# Side-chain changes in a minibinder against a DUF86 domain-containing protein

The target was a bacterial DUF86 domain-containing protein.

Target sequence: MRREPQAYLWDVREASDTIFDFTRGLHLGDYMEDLKLRSAVERQFEIIGEALNQLSKVDPEIAARIPDLPQIVSFRNLLIHGYAAVDHPTVWRALQTKLPALRHCVGELLEAYETPGQAT

Starting binder sequence: MTMKEFFNKFKDSEDARALLSFILFLLFAYDDPNEFVEAMVEKYGDKLIELRDKLLDVIDNIIEYYEGSPEVVELVKEVKEAAEEWFRNN

Structure prediction before any mutation:
């Protein structure tokens, strides 16, 4: 089934919100001590990176508006392929300092795509 | 070039592959070149001095890898400049 650009944006928004739900009220120490939490967050970042990679192929103009897209795609590739050990404090910093702006941007792009047909 | 191919360019150096991986993680997490270098110094300490040439070589290859992404190239060039400054002072 062919996927439209808004489907990839939807995947990013949902995965971002899932990470926020998983990490709400926690600190780096909690993250470092919880293997299941780290694995779950990493999976969500893999979803985000894959969705953005596919978005860049199907709609480069929209993809160009996504902050840090090349870095996020590389981040996903590091998580999937295991070229070296994951730097967990850096993943934590990324979800704290970069994910909110990504989620905001994706939310605005989704509204632009869907607003004429979904404004009611 | 795929990321697998990129890492294979450094297959003969575990240190270079580790630096590459760490820098790629940092590229998403950091916007400030000085904080970027501080993270590298925190992880490697004095060993970063021994790794200077490998680090600068890895950084140059990252610039080439991202040549289609001007914003990333600008950040990585600023990181290189900040790293060179750190090496001059240490």
């Amino acid at each position: 089934m062919r996927r439209e650009p808004q489907a990839y944006l939807w995947d990013v928004r949902e995965a971002s919100d899932t990470i926020f739900d998983f990490t709400r009220g926690l600190h780096l120490g909690d993250y470092m001590e919880d293997l299941k939490l780290r694995s779950a967050v990493e999976r969500q970042f893999e979803i985000i990176g894959e969705a953005l990679n596919q978005l860049s192929k199907v709609d480069p103009e929209i993809a160009a508006r996504i902050p840090d897209l090349p870095q996020i795609v590389s981040f996903r590739n590091l998580l999937i392929h295991g070229y070296a050990a994951v730097d967990h404090p850096t993943v934590w910093r990324a979800l704290q300092t970069k994910l909110p702006a990504l989620r905001h941007c994706v939310g605005e792009l989704l509204e632009a795509y869907e607003t004429p047909g979904q404004a009611t | 070039m795929t990321m697998k191919e990129f890492f294979n360019k450094f297959k003969d150096s575990e240190d270079a592959r580790a630096l590459l991986s760490f820098i790629l993680f940092l590229l998403f997490a950091y916007d400030d070149p000085n904080e970027f270098v501080e993270a590298m110094v925190e992880k490697y300490g004095d060993k970063l001095i021994e790794l200077r040439d490998k680090l600068l070589d890895v950084i140059d290859n990252i610039i080439e890898y991202y040549e289609g992404s001007p914003e990333v190239v600008e950040l990585v060039k600023e990181v290189k400049e900040a790293a060179e400054e750190w090496f001059r002072n240490n």

All structures and binding outcomes described here were computational predictions, not measurements.

## Phe25Tyr and Phe36Ile

Phe25, in binder helix 2, lay against target Phe75, Leu78, Leu79, Val86 and Thr90, while Phe36 in helix 3 made no persistent target contact. The variant outperformed the starting design in silico and became the reference. Tyr25 traded target Leu79 for Asp87, and the backbone of binder Ala29 gained a hydrogen bond to target Thr97. A hydroxyl may have suited this partly polar site, although neither change was tested alone.

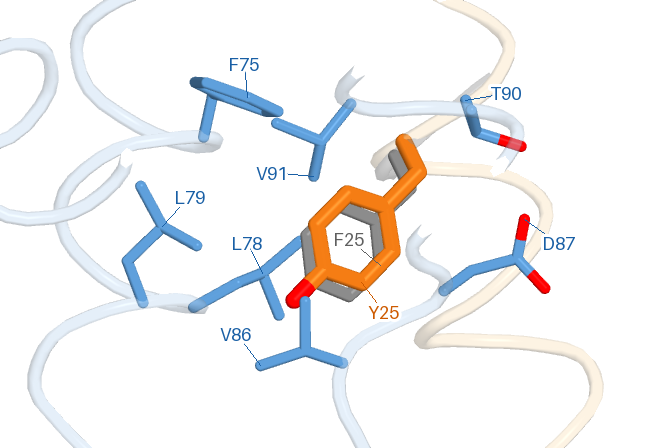
Phe25Tyr, with the old side chain gray, the new one orange and target residues including Phe75, Leu78 and Asp87 blue. In every panel, a dashed line is a polar contact in that particular model; the text counts only contacts that most of the models share.

## Tyr25Gln

Binder Tyr25 contacted target Phe75, Leu78, Val86, Asp87 and Thr90. Glutamine outperformed it in silico, giving a new reference that carried Gln25 and Ile36. Gln25 kept the first three contacts and hydrogen-bonded to the target backbone at Ala85 and Asp87. Its amide probably satisfied the loop's polar groups while its methylenes preserved packing.

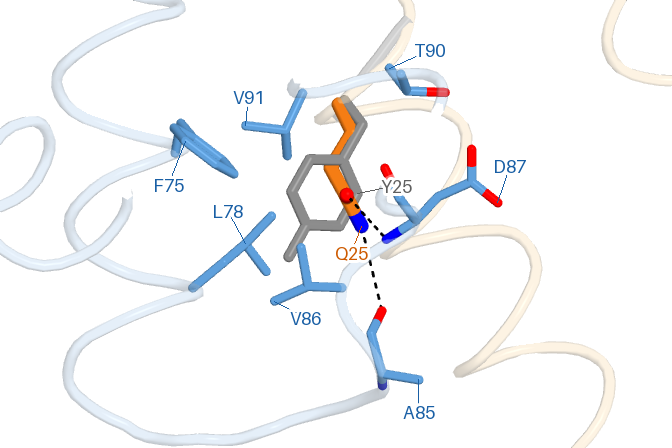
Tyr25Gln among target Phe75, Leu78, Ala85, Val86 and Asp87.

## Phe7Leu

Phe7 in binder helix 1 rested on target Leu78 and Tyr83. The variant roughly matched the reference in silico and was not retained. Leu7 touched target Leu78 and His81, suggesting that a smaller hydrophobic group sufficed.

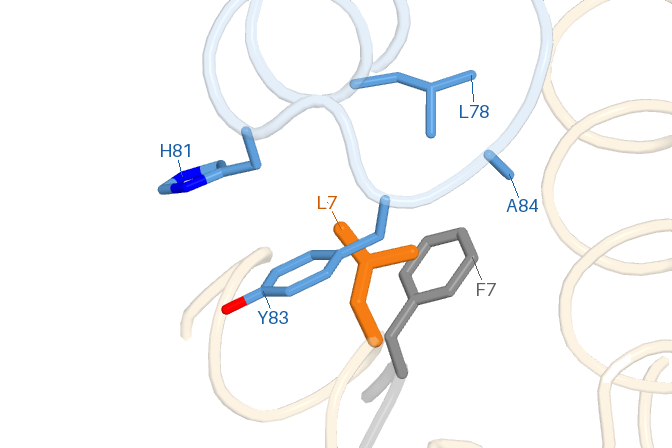
Phe7Leu beside target Leu78, His81 and Tyr83.

## Asp31Glu and Tyr65Asn

Binder loop residue Asp31 formed a salt bridge with target Lys98, close to the like-charged Asp68. Tyr65 in binder helix 4 hydrogen-bonded to target Ser74. The pair of changes underperformed in silico and was dropped. Glu31 touched Lys98 without a salt bridge, and Asn65 had no stable target contact; either loss could have contributed.

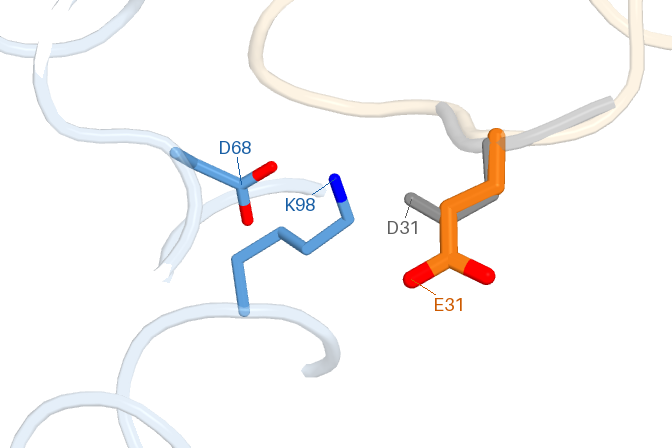
Asp31Glu with target Asp68 and Lys98.

## Lys4Glu and Leu56Tyr

Lys4 in binder helix 1 touched target Tyr83, whereas Leu56 in helix 4 had no consistent target partner. Computed performance was similar, so the reference stood. Glu4 kept the contact and added a hydrogen bond through its backbone, while Tyr56 stayed unengaged. Charge at position 4 seemed unimportant.

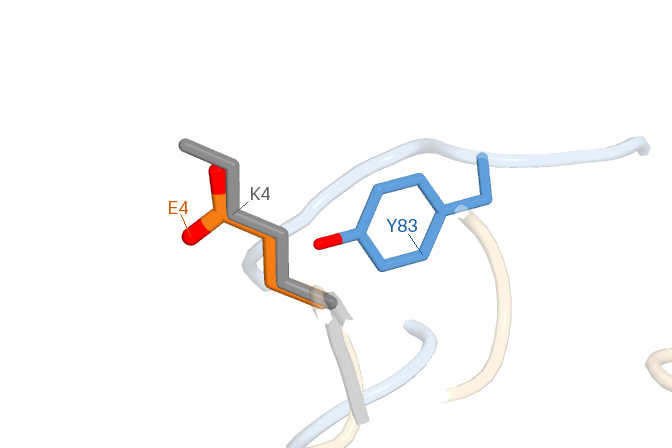
Lys4Glu next to target Tyr83.

## Leu27Ser

Leu27 in binder helix 2 only grazed target Gln71. Serine performed comparably in silico and was not adopted. It also just brushed Gln71, consistent with a marginal role at the interface.

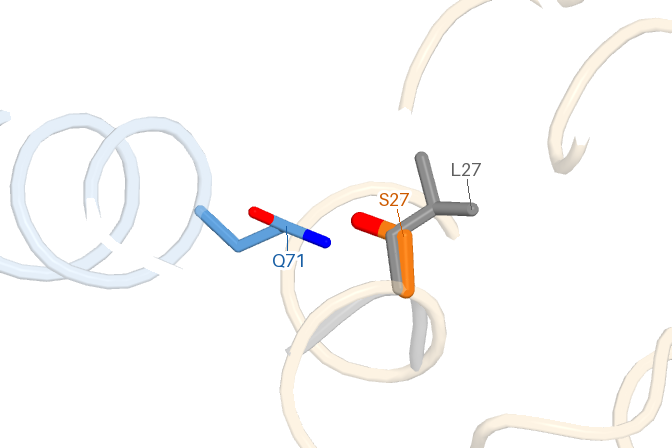
Leu27Ser near target Gln71.

## Lys4Glu and Ala16Gly

Binder Lys4 lay against target Tyr83, and Ala16 in binder helix 2 made no lasting target contact. The predictions barely separated this variant from the reference, which was kept. Glu4 now touched target His81, Gly16 remained uninvolved, and binder Met3 lost target Leu78. Helix 1 apparently tolerated some rearrangement.

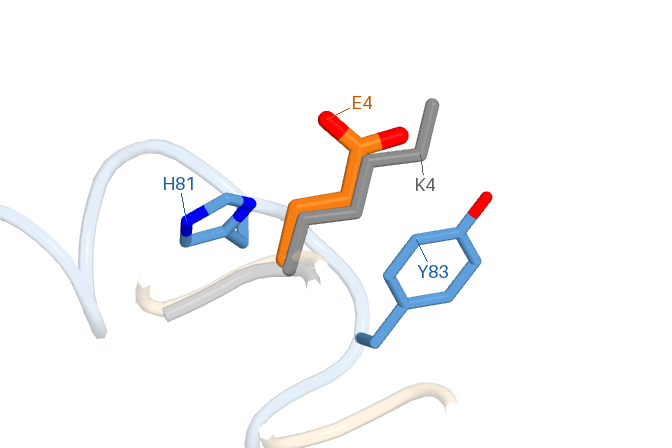
Lys4Glu with target His81 and Tyr83.

## Leu24Met and Tyr30Asp

Leu24 in binder helix 2 contacted target Leu78, and Tyr30 in the following loop leaned on target Arg93. In silico, the variant underperformed and was set aside. Asp30 formed a salt bridge with Arg93, but binder Ala29 lost its packing and backbone hydrogen bond there, and Met24 merely grazed target Ser74. These losses may have outweighed the new charge pair.

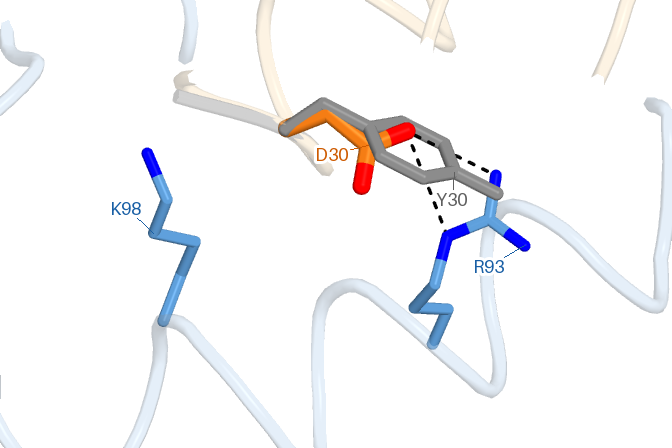
Tyr30Asp beside target Arg93 and Lys98.

## Phe7Met

The ring of binder Phe7 spanned target Leu78 and Tyr83. Methionine left computed performance essentially unchanged and was not carried forward. Met7 kept only the Tyr83 contact, again suggesting that a ring was dispensable.

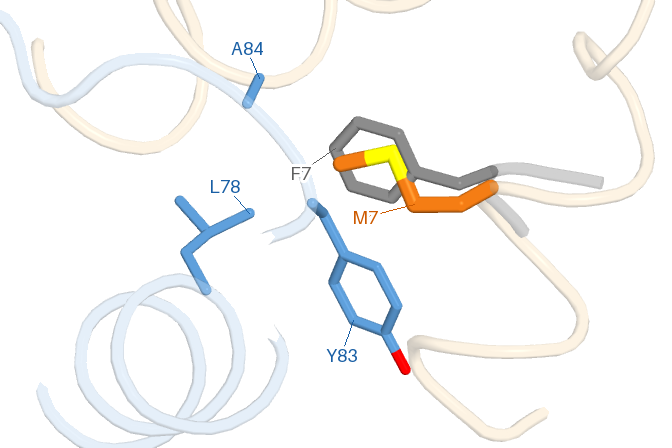
Phe7Met near target Leu78, Tyr83 and Ala84.

## Met3Ala and Tyr66Phe

Met3 in binder helix 1 covered target Ser74, Asn77, Leu78 and Tyr83. Tyr66 in helix 4 touched target Pro70 and hydrogen-bonded to Ser74. The variant was about level in silico, leaving the reference in place. Ala3 reached only Asn77, and Phe66 touched both former partners without the hydrogen bond. New contacts from binder Phe7 to target Asn77, His81 and Tyr83 may have compensated.

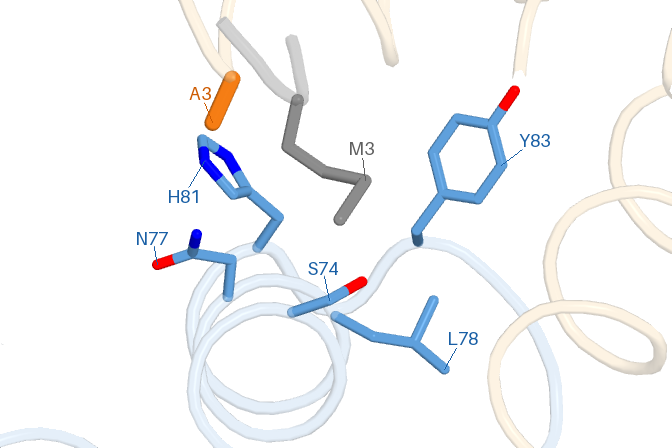
Met3Ala with target Ser74, Asn77, Leu78 and Tyr83.

## Ala29Tyr and Asp31Ile

Ala29, ending binder helix 2, nestled against target Thr90, Arg93 and Ala94, with its backbone hydrogen-bonded to Arg93. Binder Asp31 paired with target Lys98. The variant underperformed by a wide margin in silico and was rejected. Tyr29 touched target Arg93 and Thr97, Ile31 scarcely reached Lys98, and binder Phe28 also lost Lys98. Crowding at position 29 and the missing charge were both plausible causes.

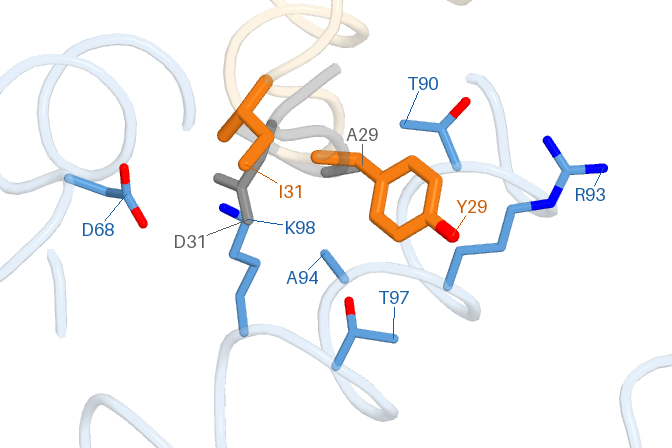
Ala29Tyr and Asp31Ile among target Thr90, Arg93, Ala94, Thr97 and Lys98.

## Phe28Gln and Tyr66Glu

Phe28 in binder helix 2 sat among target Phe45, Gln71, Ile72, Phe75, Ala94 and Lys98, while binder Tyr66 met target Pro70 and Ser74. Changing both caused severe underperformance in silico, and neither change was kept. Gln28 retained only Gln71, Ile72 and Phe75, and Glu66 only the Ser74 hydrogen bond. Removing a ring from a largely hydrophobic pocket was a likely cost, though it was not isolated.

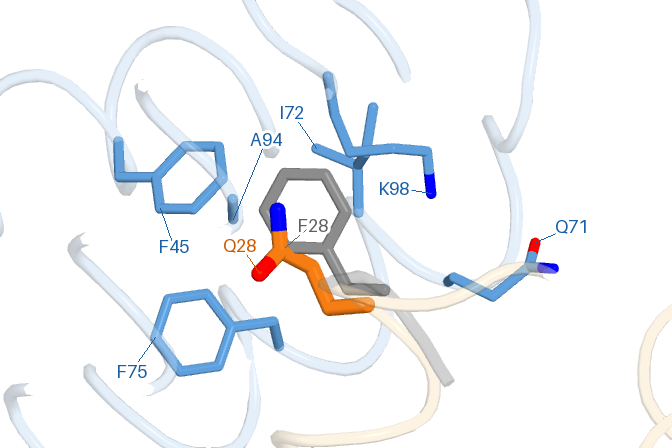
Phe28Gln among target Phe45, Ile72, Phe75 and Ala94.

## Ala29Val

Binder Ala29 fitted against target Thr90, Arg93 and Ala94. Valine underperformed in silico and was discarded. It kept those neighbors but lost the backbone hydrogen bond to Arg93. Binder Glu35 also lost its salt bridge to Arg93, and binder Gln25 and Phe28 lost hydrogen bonds to target Ala85 and Lys98, respectively. The branched side chain probably prevented a close approach.

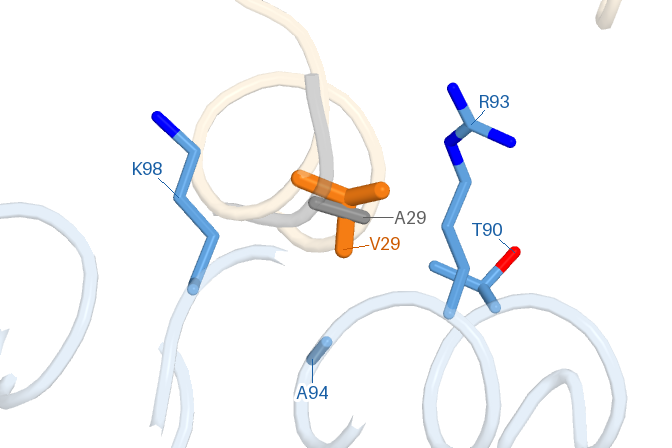
Ala29Val beside target Thr90, Arg93 and Ala94.

## Asp31Glu

Binder Asp31, the salt-bridge partner of target Lys98, was changed alone. The variant was on a par with the reference in silico and did not replace it. Glu31 touched Lys98 without bridging, so the bridge appeared dispensable. The earlier Asp31Glu and Tyr65Asn deficit therefore probably arose from Tyr65Asn or the combination.

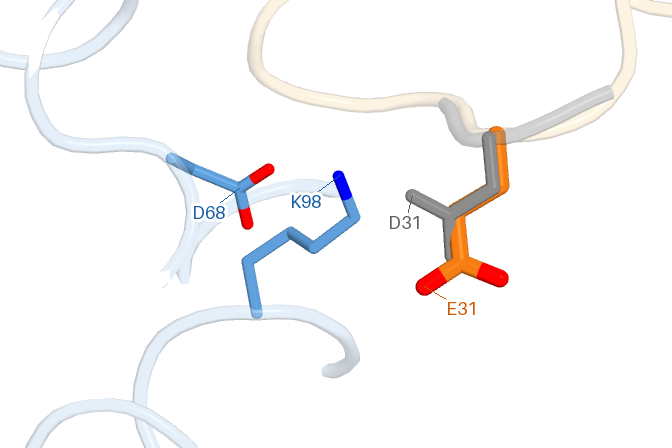
Asp31Glu near target Asp68 and Lys98.

## Phe28Trp and Ala29Asn

Binder Phe28 occupied the pocket lined by target Phe45, Ile72 and Phe75, and binder Ala29 adjoined target Thr90, Arg93 and Ala94. This variant greatly underperformed in silico and was dropped. Trp28 added target Asp68 and Asn29 made new hydrogen bonds, but binder Gln25 lost target Ala85 and Val86, and binder Glu35 lost its salt bridge. The added bulk may have displaced neighboring interactions.

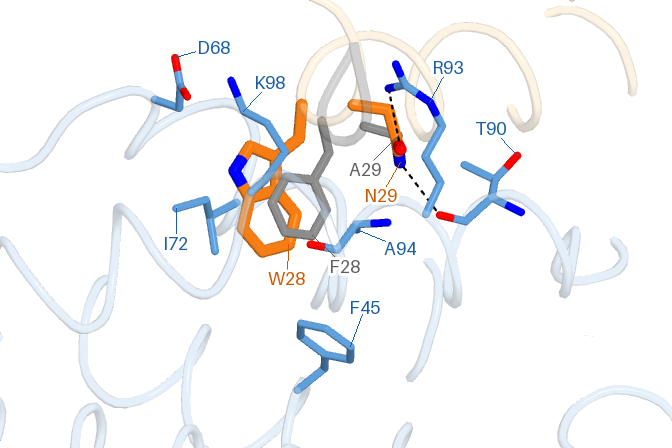
Phe28Trp and Ala29Asn with target Phe45, Asp68, Thr90 and Arg93.

## Met3Ser and Asp31Val

Binder Met3 contacted target Ser74, Asn77, Leu78 and Tyr83, and binder Asp31 bridged to target Lys98. The reference outperformed this variant in silico and was kept. Ser3 hydrogen-bonded to Asn77, while Val31 hardly touched Lys98. Because the tolerated Met3Ala variant had shown similar shifts around helix 1, losing the acidic residue was the likelier, though unproven, cause.

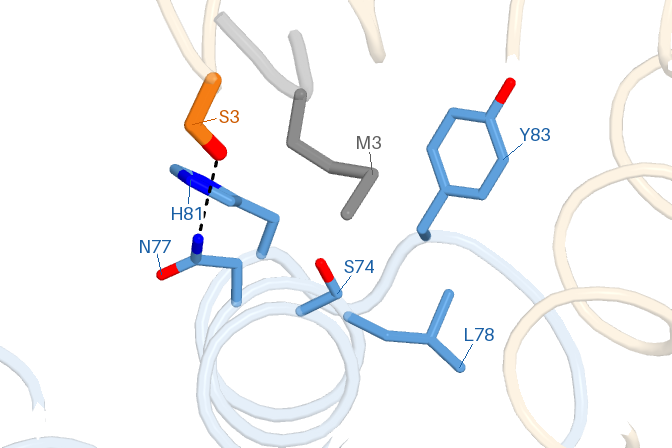
Met3Ser beside target Ser74, Asn77 and Tyr83.

## Ser21Ala and Val72Leu

Ser21 in binder helix 2 skimmed target Leu78, Ala84 and Ala85, and Val72 in helix 5 rested on target Pro70 and Gln71. No clear difference emerged in silico, and the reference remained. Ala21 stayed peripheral and Leu72 kept both partners, suggesting room for conservative changes.

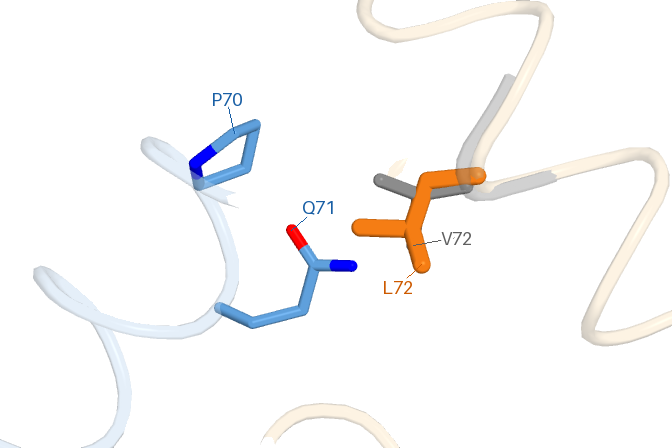
Val72Leu against target Pro70 and Gln71.

## Met3Gln and Val72Ala

Binder Met3 lay across target Ser74, Asn77, Leu78 and Tyr83, and binder Val72 across target Pro70 and Gln71. The variant performed much like the reference in silico and was not adopted. Gln3 hydrogen-bonded to target Asn77 and His81, and Ala72 kept only Pro70. These bonds, with added contacts from binder Phe7 and Arg17, may have offset the lost packing.

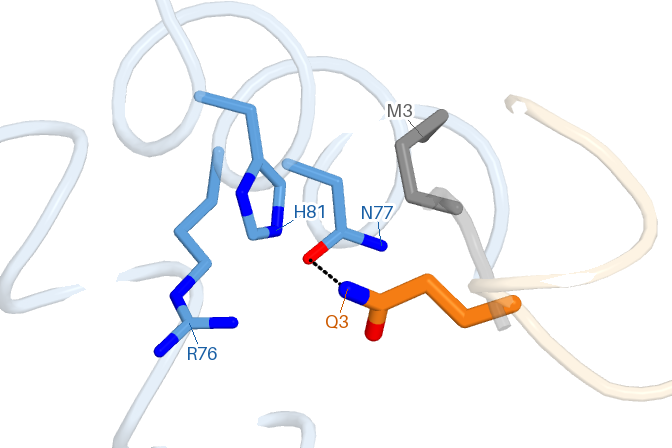
Met3Gln near target Arg76, Asn77 and His81, with the old binder overlaid on the new pose.

## Gln25His and Lys43Tyr

Binder Gln25 hydrogen-bonded to the target backbone at Ala85 and Asp87, and Lys43 in binder helix 3 formed a salt bridge with Asp87. The variant underperformed sharply in silico and was not retained. His25 kept the Asp87 bond but lost target Ala85 and Leu78, while Tyr43 only brushed Asp87. Both changes plausibly loosened the modelled hold on this loop.

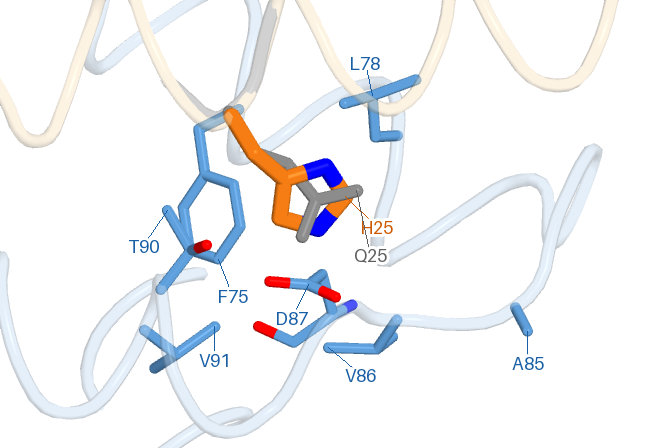
Gln25His among target Phe75, Leu78, Ala85 and Asp87.

## Final design: Phe25Gln and Phe36Ile

The best design was the reference established by Tyr25Gln. It far outperformed the starting design in silico, and its interface was predicted with confidence.

Final binder sequence: MTMKEFFNKFKDSEDARALLSFILQLLFAYDDPNEIVEAMVEKYGDKLIELRDKLLDVIDNIIEYYEGSPEVVELVKEVKEAAEEWFRNN

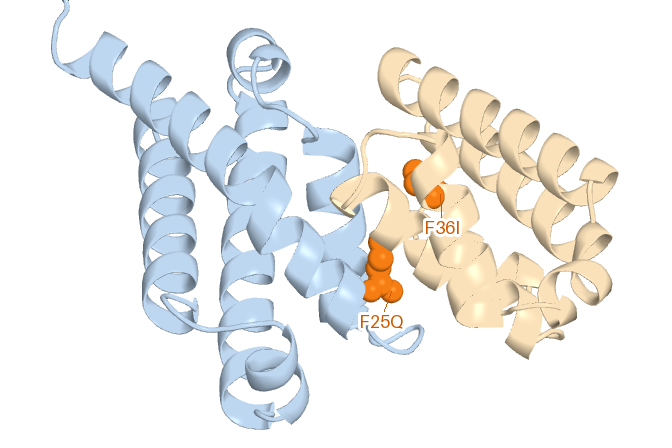
The final complex, with the target pale blue, the binder pale orange and the Phe25Gln and Phe36Ile side chains as orange spheres.

The predictions favored an interface centered on binder helix 2. At position 25 they preferred glutamine, which combined packing with hydrogen bonds to the target backbone. They also favored phenylalanine at 28, in the pocket of target Phe45, Ile72 and Phe75, and a small alanine at 29. Paired changes gave less direct support for binder Leu24, Tyr30, Tyr65, an acidic residue at 31 near target Lys98, and Lys43 opposite target Asp87. Binder positions 3, 4, 7, 21, 27 and 72 were more permissive.

Extra bulk at position 29 was the clearest feature to avoid. Glutamine or tryptophan at 28, hydrophobic residues at 31 and histidine at 25 also appeared in disfavored variants, although always alongside another change.